The target is Protein enhancer of rudimentary-like, from Diptera.

Target sequence: MSHTILLVQPGACPQSRTFCDYESLNECMEGVCKSYEDHLKKLYPNKRTIKYEIGQLFDFIDTMRDICCLVYQKTTRTYAPFNKKWIKDKLYVMLRSAS

Starting antibody Fv, with heavy (HC) and light (LC) chains each numbered sequentially: VH: EVQLVESGGGLVQPGGSLRLSCAASGFTVSNYWMNWVRQAPGKGLEWVGEIKNDAEGGTTHYAESVKGRFTISRDDSKNSLYLQMNSLKTEDTAVYYCARLNIDLPISPIDVNPESPWGQGTTVTVSS VL: DIVMTQTPLSLSVTPGQPASISCKSSQSLVNSKGRTFLNWVLQKPGQSPQRLIYEASNRASGVPDRFSGSGSGTDFTLKISRVEAEDVGVYYCMQDLSLVTFGQGTKLEIK

The predicted pose of the binder on its target:
């Protein structure tokens, strides 16, 4: 659908900046969830199942120094930048429709 | 550590106003649905109202007993929840709690024990 | 409004014996996705309420295995397999499908 680039600075150090690219916005949003799920697995290695609510995912996103994404726009042939609030809103809509 | 602390309770005359505060730590209030619950002396728990997370637009809902008199708001810069109480009645005398009651969009396949913090409560007494 | 009705309203139990509390809702608490919006909350003497059970049958963090929840639709049960002195307090069922409603509470005492 729309190629999407996720830009993340997890901590204060600029050297921690990283990016991932995805074939679609939905895959990018799934990638954000996957990152939190991996974090939870590290925190709770002895739990067989770990289920979380959306607020916990959003708190995790808030721990990052910076996060945004660039989404390809067919109409302009450019990438539009979207901030943390937009990412949270998109995650909410996506996860609400899947549940 | 997730924590909620209420303040602002006190003695007020019927028809008066009072503003309660709820300070949160260990989580961001705008990421969650937040609730006010009250308990009159010797009585059970009574839901007062809610404010939804930012993703739901921060919309509010109220119990019929307080609709039009009470207003819930949030200040994200202070990570705090508020209850503005106007036109107070003797029936509003209670301990007031702020609480996270709802589990919004549980996400599989991993089950986390979701926290449901309640504050310690603040007492409001409405009497002549 | 969804009305929540608890029985009994008071319960006196010998330590080590089981206890059972029933909660009935005026409407189904199951949404179209199969999720159940029934919770159990305990208020111990002099303390703030705390959640015991969410989604009808899941124990909250730190809740002992002797607590179990069951039921579906409109009929729900909280069971304590062996009551201990620390279990005294008032137990509320709570729905959060449509706004929030509490049952009347069940006071648990030790004989």
């Amino acid at each position: 659908m729309s190629h999407t680039i996720l830009l993340v600075q997890p901590g204060a150090c600029p050297q921690s900046r990283t990016f991932c690219d995805y074939e679609s916005l939905n895959e990018c949003m799934e990638g954000v969830c996957k990152s939190y799920e991996d974090h939870l697995k590290k925190l709770y290695p002895n739990k067989r199942t770990i289920k979380y609510e959306i607020g916990q995912l959003f708190d995790f996103i808030d721990t990052m120094r910076d996060i945004c994404c660039l989404v390809y726009q067919k109409t302009t042939r450019t990438y539009a930048p979207f901030n943390k609030k937009w990412i949270k809103d998109k995650l909410y809509v996506m996860l609400r429709s899947a549940s | 550590e997730v924590q909620l602390v209420e303040s602002g309770g006190g003695l007020v005359q019927p028809g008066g106003s009072l503003r309660l505060s709820c300070a949160a730590s260990g989580f961001t209030v705008s990421n969650y649905w937040m609730n006010w619950v009250r308990q009159a002396p010797g009585k059970g728990l009574e839901w007062v109202g809610e404010i939804k997370n930012d993703a739901e637009g921060g919309t509010t809902h109220y119990a019929e007993s307080v609709k039009g008199r009470f207003t819930i708001s949030r200040d994200d810069s202070k990570n705090s929840l508020y209850l503005q109480m106007n036109s107070l009645k003797t029936e509003d005398t209670a301990v007031y709690y702020c609480a996270r009651l709802n589990i919004d969009l549980p996400i599989s396949p991993i089950d986390v024990n979701p926290e449901s913090p309640w504050g310690q409560g603040t007492t409001v007494t409405v009497s002549s | 409004d969804i009305v929540m009705t608890q029985t009994p309203l008071s319960l006196s139990v010998t330590p080590g014996q089981p206890a059972s509390i029933s909660c009935k809702s005026s409407q189904s608490l199951v949404n179209s996705k199969g999720r159940t919006f029934l919770n159990w909350v305990l208020q111990k003497p002099g303390q703030s309420p705390q959640r015991l059970i969410y989604e009808a049958s899941n124990r909250a963090s730190g809740v002992p295995d002797r607590f179990s929840g069951s039921g579906s639709g409109t009929d729900f049960t909280l069971k304590i397999s062996r009551v201990e002195a620390e279990d005294v307090g008032v137990y509320y069922c709570m729905q959060d499908l449509s706004l929030v409603t509490f049952g009347q509470g069940t006071k648990l005492e030790i004989k």

All structures and effects on binding described here are computed, not measured.

The first variant changes I to N at HC position 103 and S to Y at HC position 108, both in CDR-H3. The isoleucine grazes target E53, and the serine grazes target E37 and K51. Placed in the starting design, which serves as the reference, the pair shifts predicted binding very unfavorably. No reliable pose emerges, and neither mutation can be blamed alone.

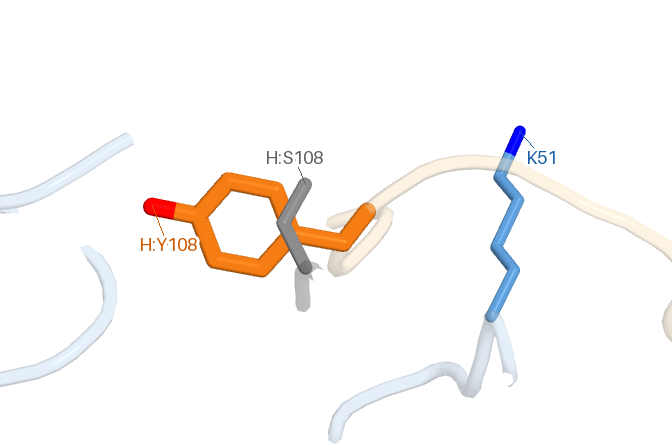
S to Y at HC position 108 beside target K51, with the old side chain gray, the new one orange and the target's residues blue. Here and below, any dashes link polar atoms that lie close in one sampled model; some don't hold up in repeat predictions, and the text doesn't count them.

The next variant changes D to L at HC position 104 and I to D at HC position 110. The aspartate hydrogen-bonds with target E53, I54 and Y92, while the isoleucine contacts target E37 and T49 to K51 and pairs its backbone with I50 to Y52. With both mutations, the complex is predicted to be more stable, and this becomes the reference. HC L104 keeps the backbone bond to target I54, HC D110 only brushes target T49, and HC D111 loses its backbone pairing. These thinner contacts do not explain the gain, which belongs to the pair.

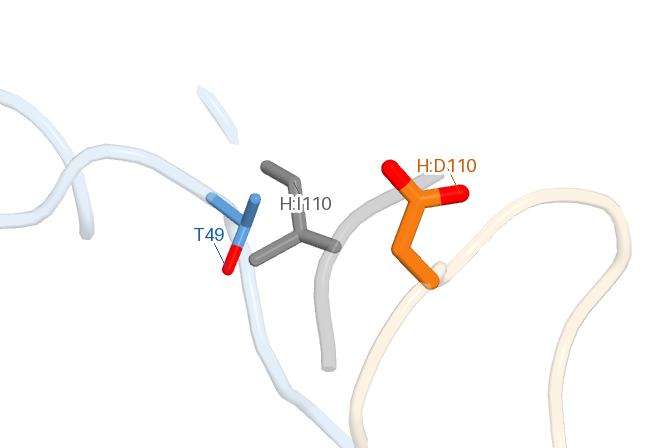
I to D at HC position 110 beside target T49, with the old binder laid onto the new pose.

S to G at HC position 108 removes a side chain that now has no lasting contact with the target. In terms of predicted binding, it improves on the reference and is carried forward. The glycine lightly touches target I50 and K51, so the benefit may come from backbone freedom in the loop.

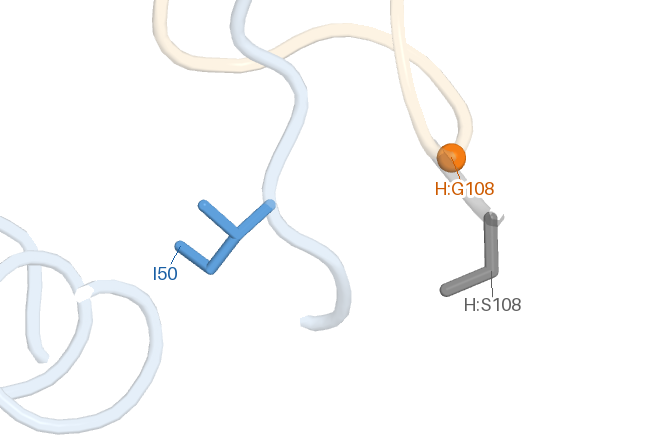
S to G at HC position 108 beside target I50, with the old binder laid onto the new pose.

Y to Q at HC position 32, in CDR-H1, replaces a tyrosine that lies against target E53, G55 and D59 and hydrogen-bonds to D59 and the backbone of G55 and Q56. Placed in the reference, it sharply weakens predicted binding and is dropped. Glutamine still bonds to target G55 and D59, but loses the Q56 bond and the packing against E53 and D59. A flexible amide probably cannot cover this helical surface as a flat ring does.

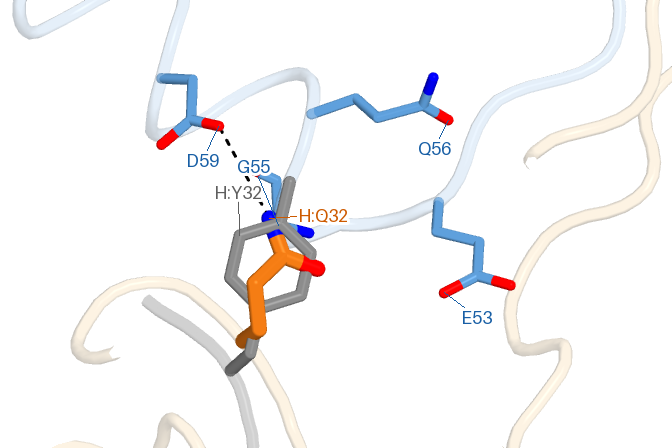
Y to Q at HC position 32, with target E53, G55, Q56 and D59.

N to D at HC position 113 adds a charge where the asparagine has no persistent target contact. If the binder acquires it, the complex is expected to be about as stable as before, so the reference stands. The aspartate skims target K51 and HC D110 gains a hydrogen bond to target T49, apparently too little to matter.

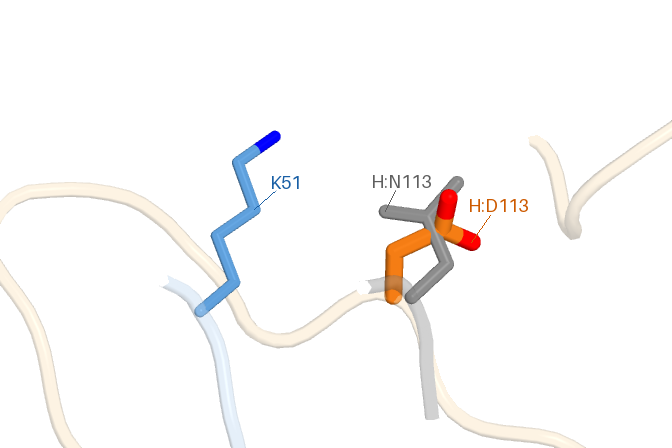
N to D at HC position 113, with target K51.

R to K at HC position 100 alters the CDR-H3 residue that forms a salt bridge with target E53. For predicted binding, this is a large step backward, and arginine stays. The variant cannot be placed on the target with confidence. Lysine keeps the charge, which suggests that arginine's reach or its broad, hydrogen-bonding guanidinium group is needed.

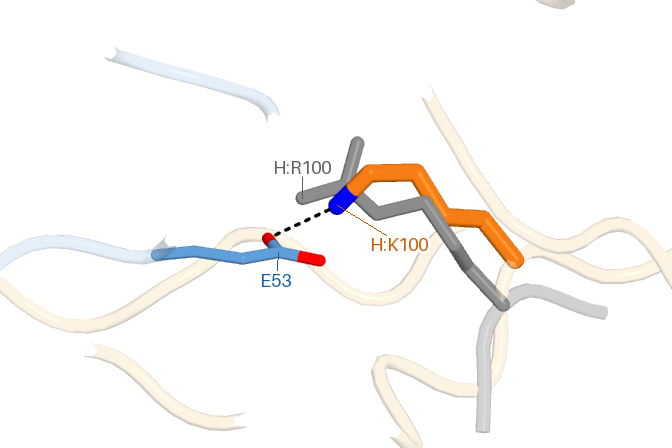
R to K at HC position 100, with target E53.

F to K at HC position 27 replaces a CDR-H1 ring in only marginal contact with target D59. In the reference, it shifts computed binding very unfavorably and is discarded. There is no dependable pose to inspect. Phenylalanine here commonly packs into the antibody itself, so it may support the loop that presents HC N31 and Y32.

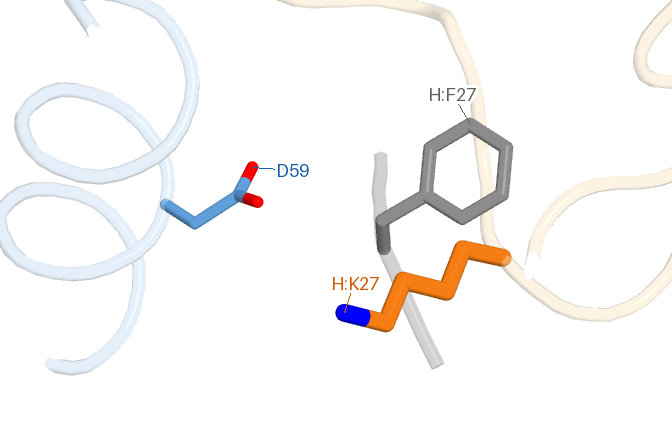
F to K at HC position 27, with target D59.

P to I at HC position 114 replaces a CDR-H3 proline that just reaches target E53. With this mutation, the modelled complex is more stable and becomes the reference. The isoleucine rests against target K51 and Y52, while HC Y32 and the backbone of HC N113 gain contacts with target Q56. Releasing proline's backbone constraint may let this stretch settle closer, with the added nonpolar surface possibly helping.

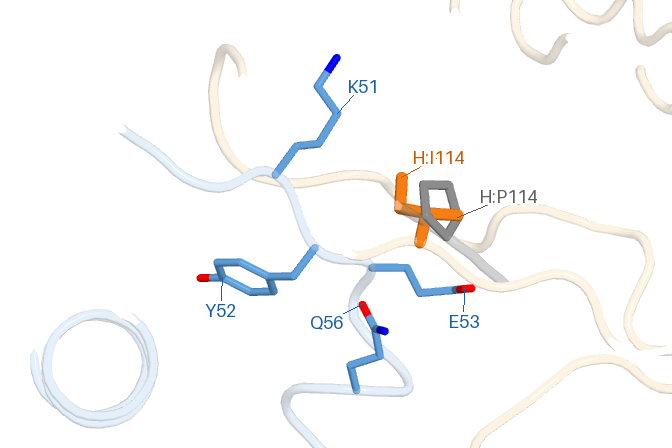
P to I at HC position 114, with target K51, Y52, E53 and Q56.

P to G at HC position 109 removes a ring that sits against target T49. In predicted binding, it is an improvement over the reference and is kept. Glycine only grazes target T49 and K51, but HC W33 now hydrogen-bonds to target Y92 and contacts R96, and HC N102 meets target E53. HC L104 loses its backbone bonds, and HC L105 leaves target Y92. A more flexible loop seems to permit a better overall fit.

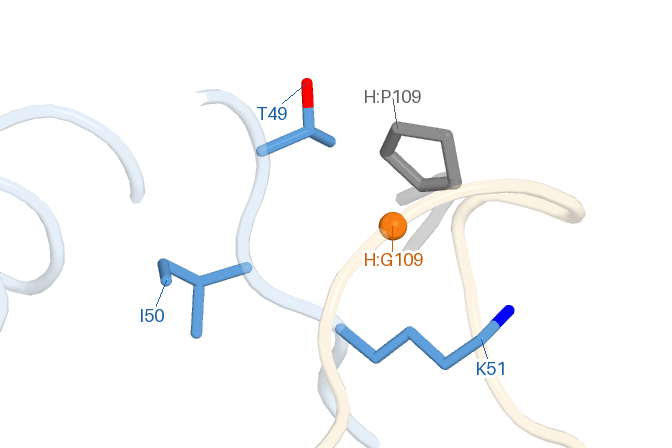
P to G at HC position 109, with target T49, I50 and K51.

I to L at HC position 103 reshapes a side chain in faint contact with target Y52, E53, I54, R96 and S99. Placed in the reference, it leaves predicted binding about where it was and is not adopted. Leucine makes the same faint contacts, so the position of the branch seems unimportant.

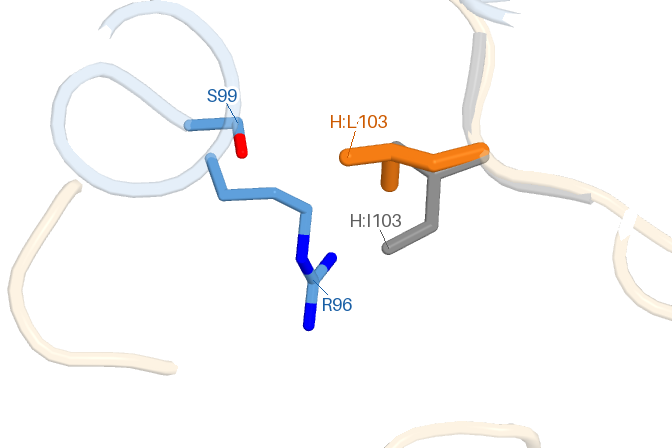
I to L at HC position 103, with target R96 and S99.

N to S at HC position 113 shortens a residue that now lies against target L40 and Y44 and bonds through its backbone to Q56. With serine, the complex is predicted to be about as stable, and the reference is unchanged. Serine trades that packing for hydrogen bonds to the target K51 backbone. HC L104 regains its backbone bonds while HC W33 loses its bond to target Y92, so gains and losses may cancel.

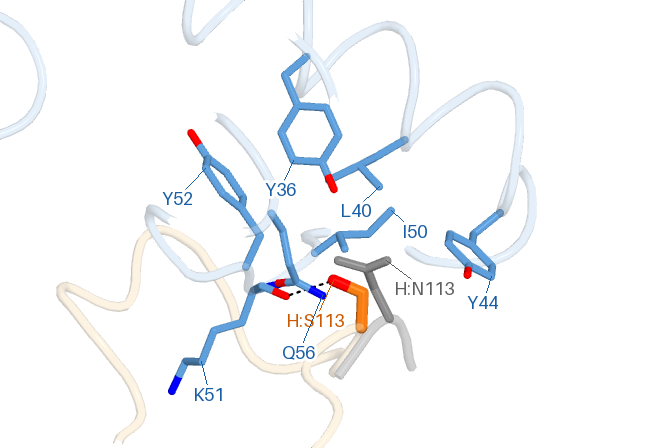
N to S at HC position 113, with target Y36, L40, Y44, I50, K51, Y52 and Q56.

D to G at HC position 110 replaces a residue with a salt bridge to target K47 and backbone bonds to T49 and K51. For predicted binding, it is neither a clear gain nor a loss, and aspartate stays. Glycine retains only a backbone bond to target T49. The salt bridge appears dispensable, or is offset by the returning backbone bonds of HC L104.

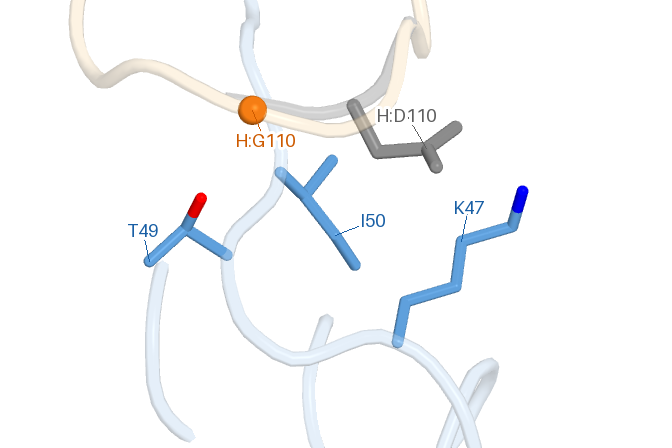
D to G at HC position 110, with target K47, T49 and I50.

N to T at HC position 102 changes a residue resting on target E53. In the reference, it leaves computed binding essentially unchanged and is not kept. Threonine makes less contact with E53, and HC W33 loses target Y92 and R96, but HC L104 bonds again to target E53 and I54, perhaps compensating.

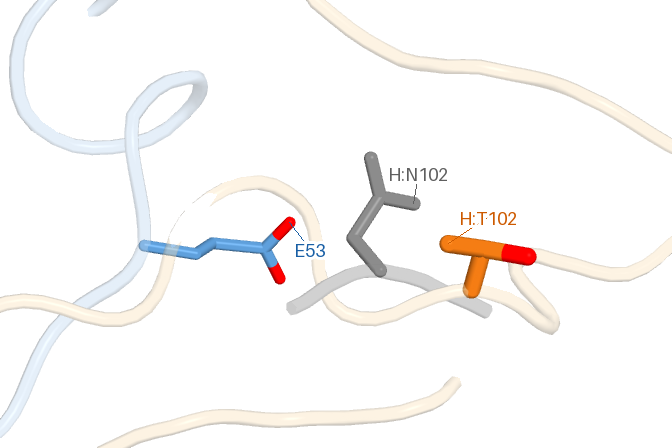
N to T at HC position 102, with target E53.

I to V at HC position 114 trims the side chain lying against target K51 and Y52. If the binder takes valine, the complex is expected to be about as stable, so isoleucine remains. Valine only brushes target K51 and Q56. This suggests that the earlier gain here owes more to replacing proline than to isoleucine's particular packing.

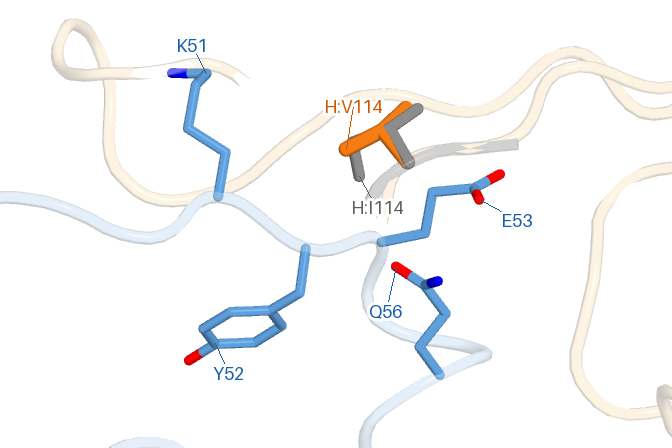
I to V at HC position 114, with target K51, Y52, E53 and Q56.

Another variant combines Y to F at HC position 32 with R to S at HC position 100. The tyrosine contacts target E53, G55, Q56 and D59, and the arginine pairs with E53. In terms of predicted binding, the pair is a large step backward from the reference and is dropped. The pose shifts: phenylalanine meets target G55 and Y92 without hydrogen bonds, and serine finds no steady partner. Losing the hydroxyl and losing the salt bridge may both contribute, but their effects cannot be separated.

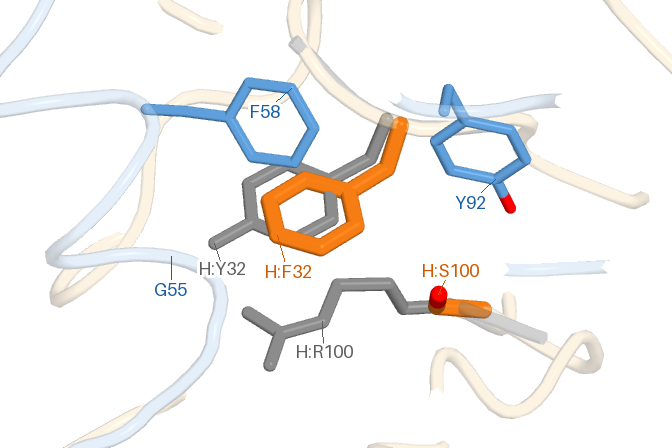
Y to F at HC position 32 and R to S at HC position 100, with target G55, F58 and Y92 and the old binder laid onto the new pose.

L to Q at HC position 104 puts a polar side chain where leucine leans on target K51 and E53. Placed in the reference, it hardly moves predicted binding, and leucine stays. Glutamine gives up that packing and bonds through its backbone to target E53 and I54, so a nonpolar side chain does not seem essential.

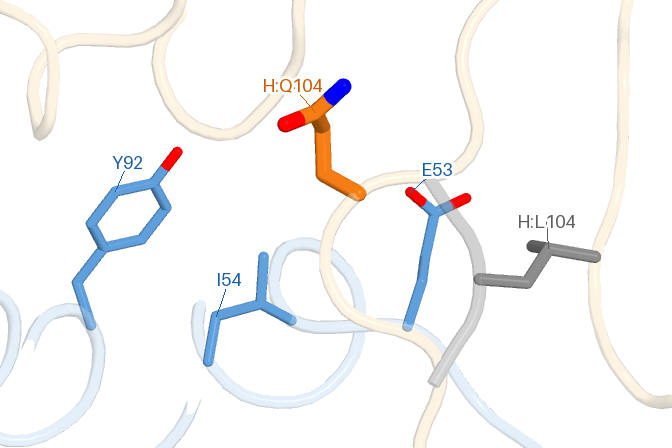
L to Q at HC position 104, with target E53, I54 and Y92 and the old binder laid onto the new pose.

N to I at HC position 113 replaces the amide next to target L40 and Y44 with a hydrophobic group. With this mutation, the modelled complex is about as stable as before, and the reference stands. Isoleucine keeps those contacts, extends to target I50 and Y52, and adds a backbone bond to K51. Losses at HC N31 and W33 may offset the richer local packing.

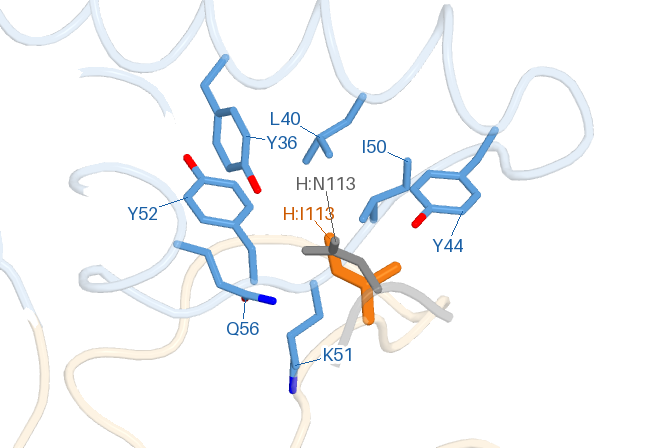
N to I at HC position 113, with target Y36, L40, Y44, I50, K51, Y52 and Q56.

The best design carries five HC mutations: D to L at position 104, S to G at 108, P to G at 109, I to D at 110 and P to I at 114. It is predicted to bind far better than the starting design, and its interface is modelled with confidence.

Final sequence: VH: EVQLVESGGGLVQPGGSLRLSCAASGFTVSNYWMNWVRQAPGKGLEWVGEIKNDAEGGTTHYAESVKGRFTISRDDSKNSLYLQMNSLKTEDTAVYYCARLNILLPIGGDDVNIESPWGQGTTVTVSS VL: DIVMTQTPLSLSVTPGQPASISCKSSQSLVNSKGRTFLNWVLQKPGQSPQRLIYEASNRASGVPDRFSGSGSGTDFTLKISRVEAEDVGVYYCMQDLSLVTFGQGTKLEIK

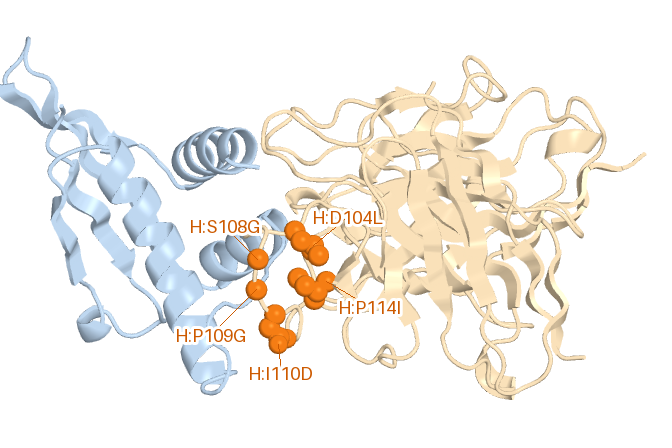
The whole final complex, with the target pale blue, the binder pale orange and the side chains that differ from the start as orange spheres.

The predictions favor a binder that holds the target's E53 to D59 stretch with arginine at HC 100 and tyrosine at HC 32, probably supported by phenylalanine at HC 27. Around them, HC N31 hydrogen-bonds to target D59, D62 and K88, HC W33 and E56 engage target Y92, and HC L105 lies against target I54 and L95. LC N31 and K33 reach target S99, and LC Y54 meets target K51. These surrounding contacts are modelled but untested by mutation.

Along the target's K47 to E53 loop, the predictions favor a pliable CDR-H3, with glycine at HC 108 and 109 and isoleucine or valine at HC 114. HC 102, 103, 104, 110 and 113 tolerate the single mutations tried, and extra contacts there need not improve predicted binding. They argue against proline at HC 109 or 114, lysine at HC 27 or 100, glutamine at HC 32, and the combinations of HC N103 with Y108 and HC F32 with S100.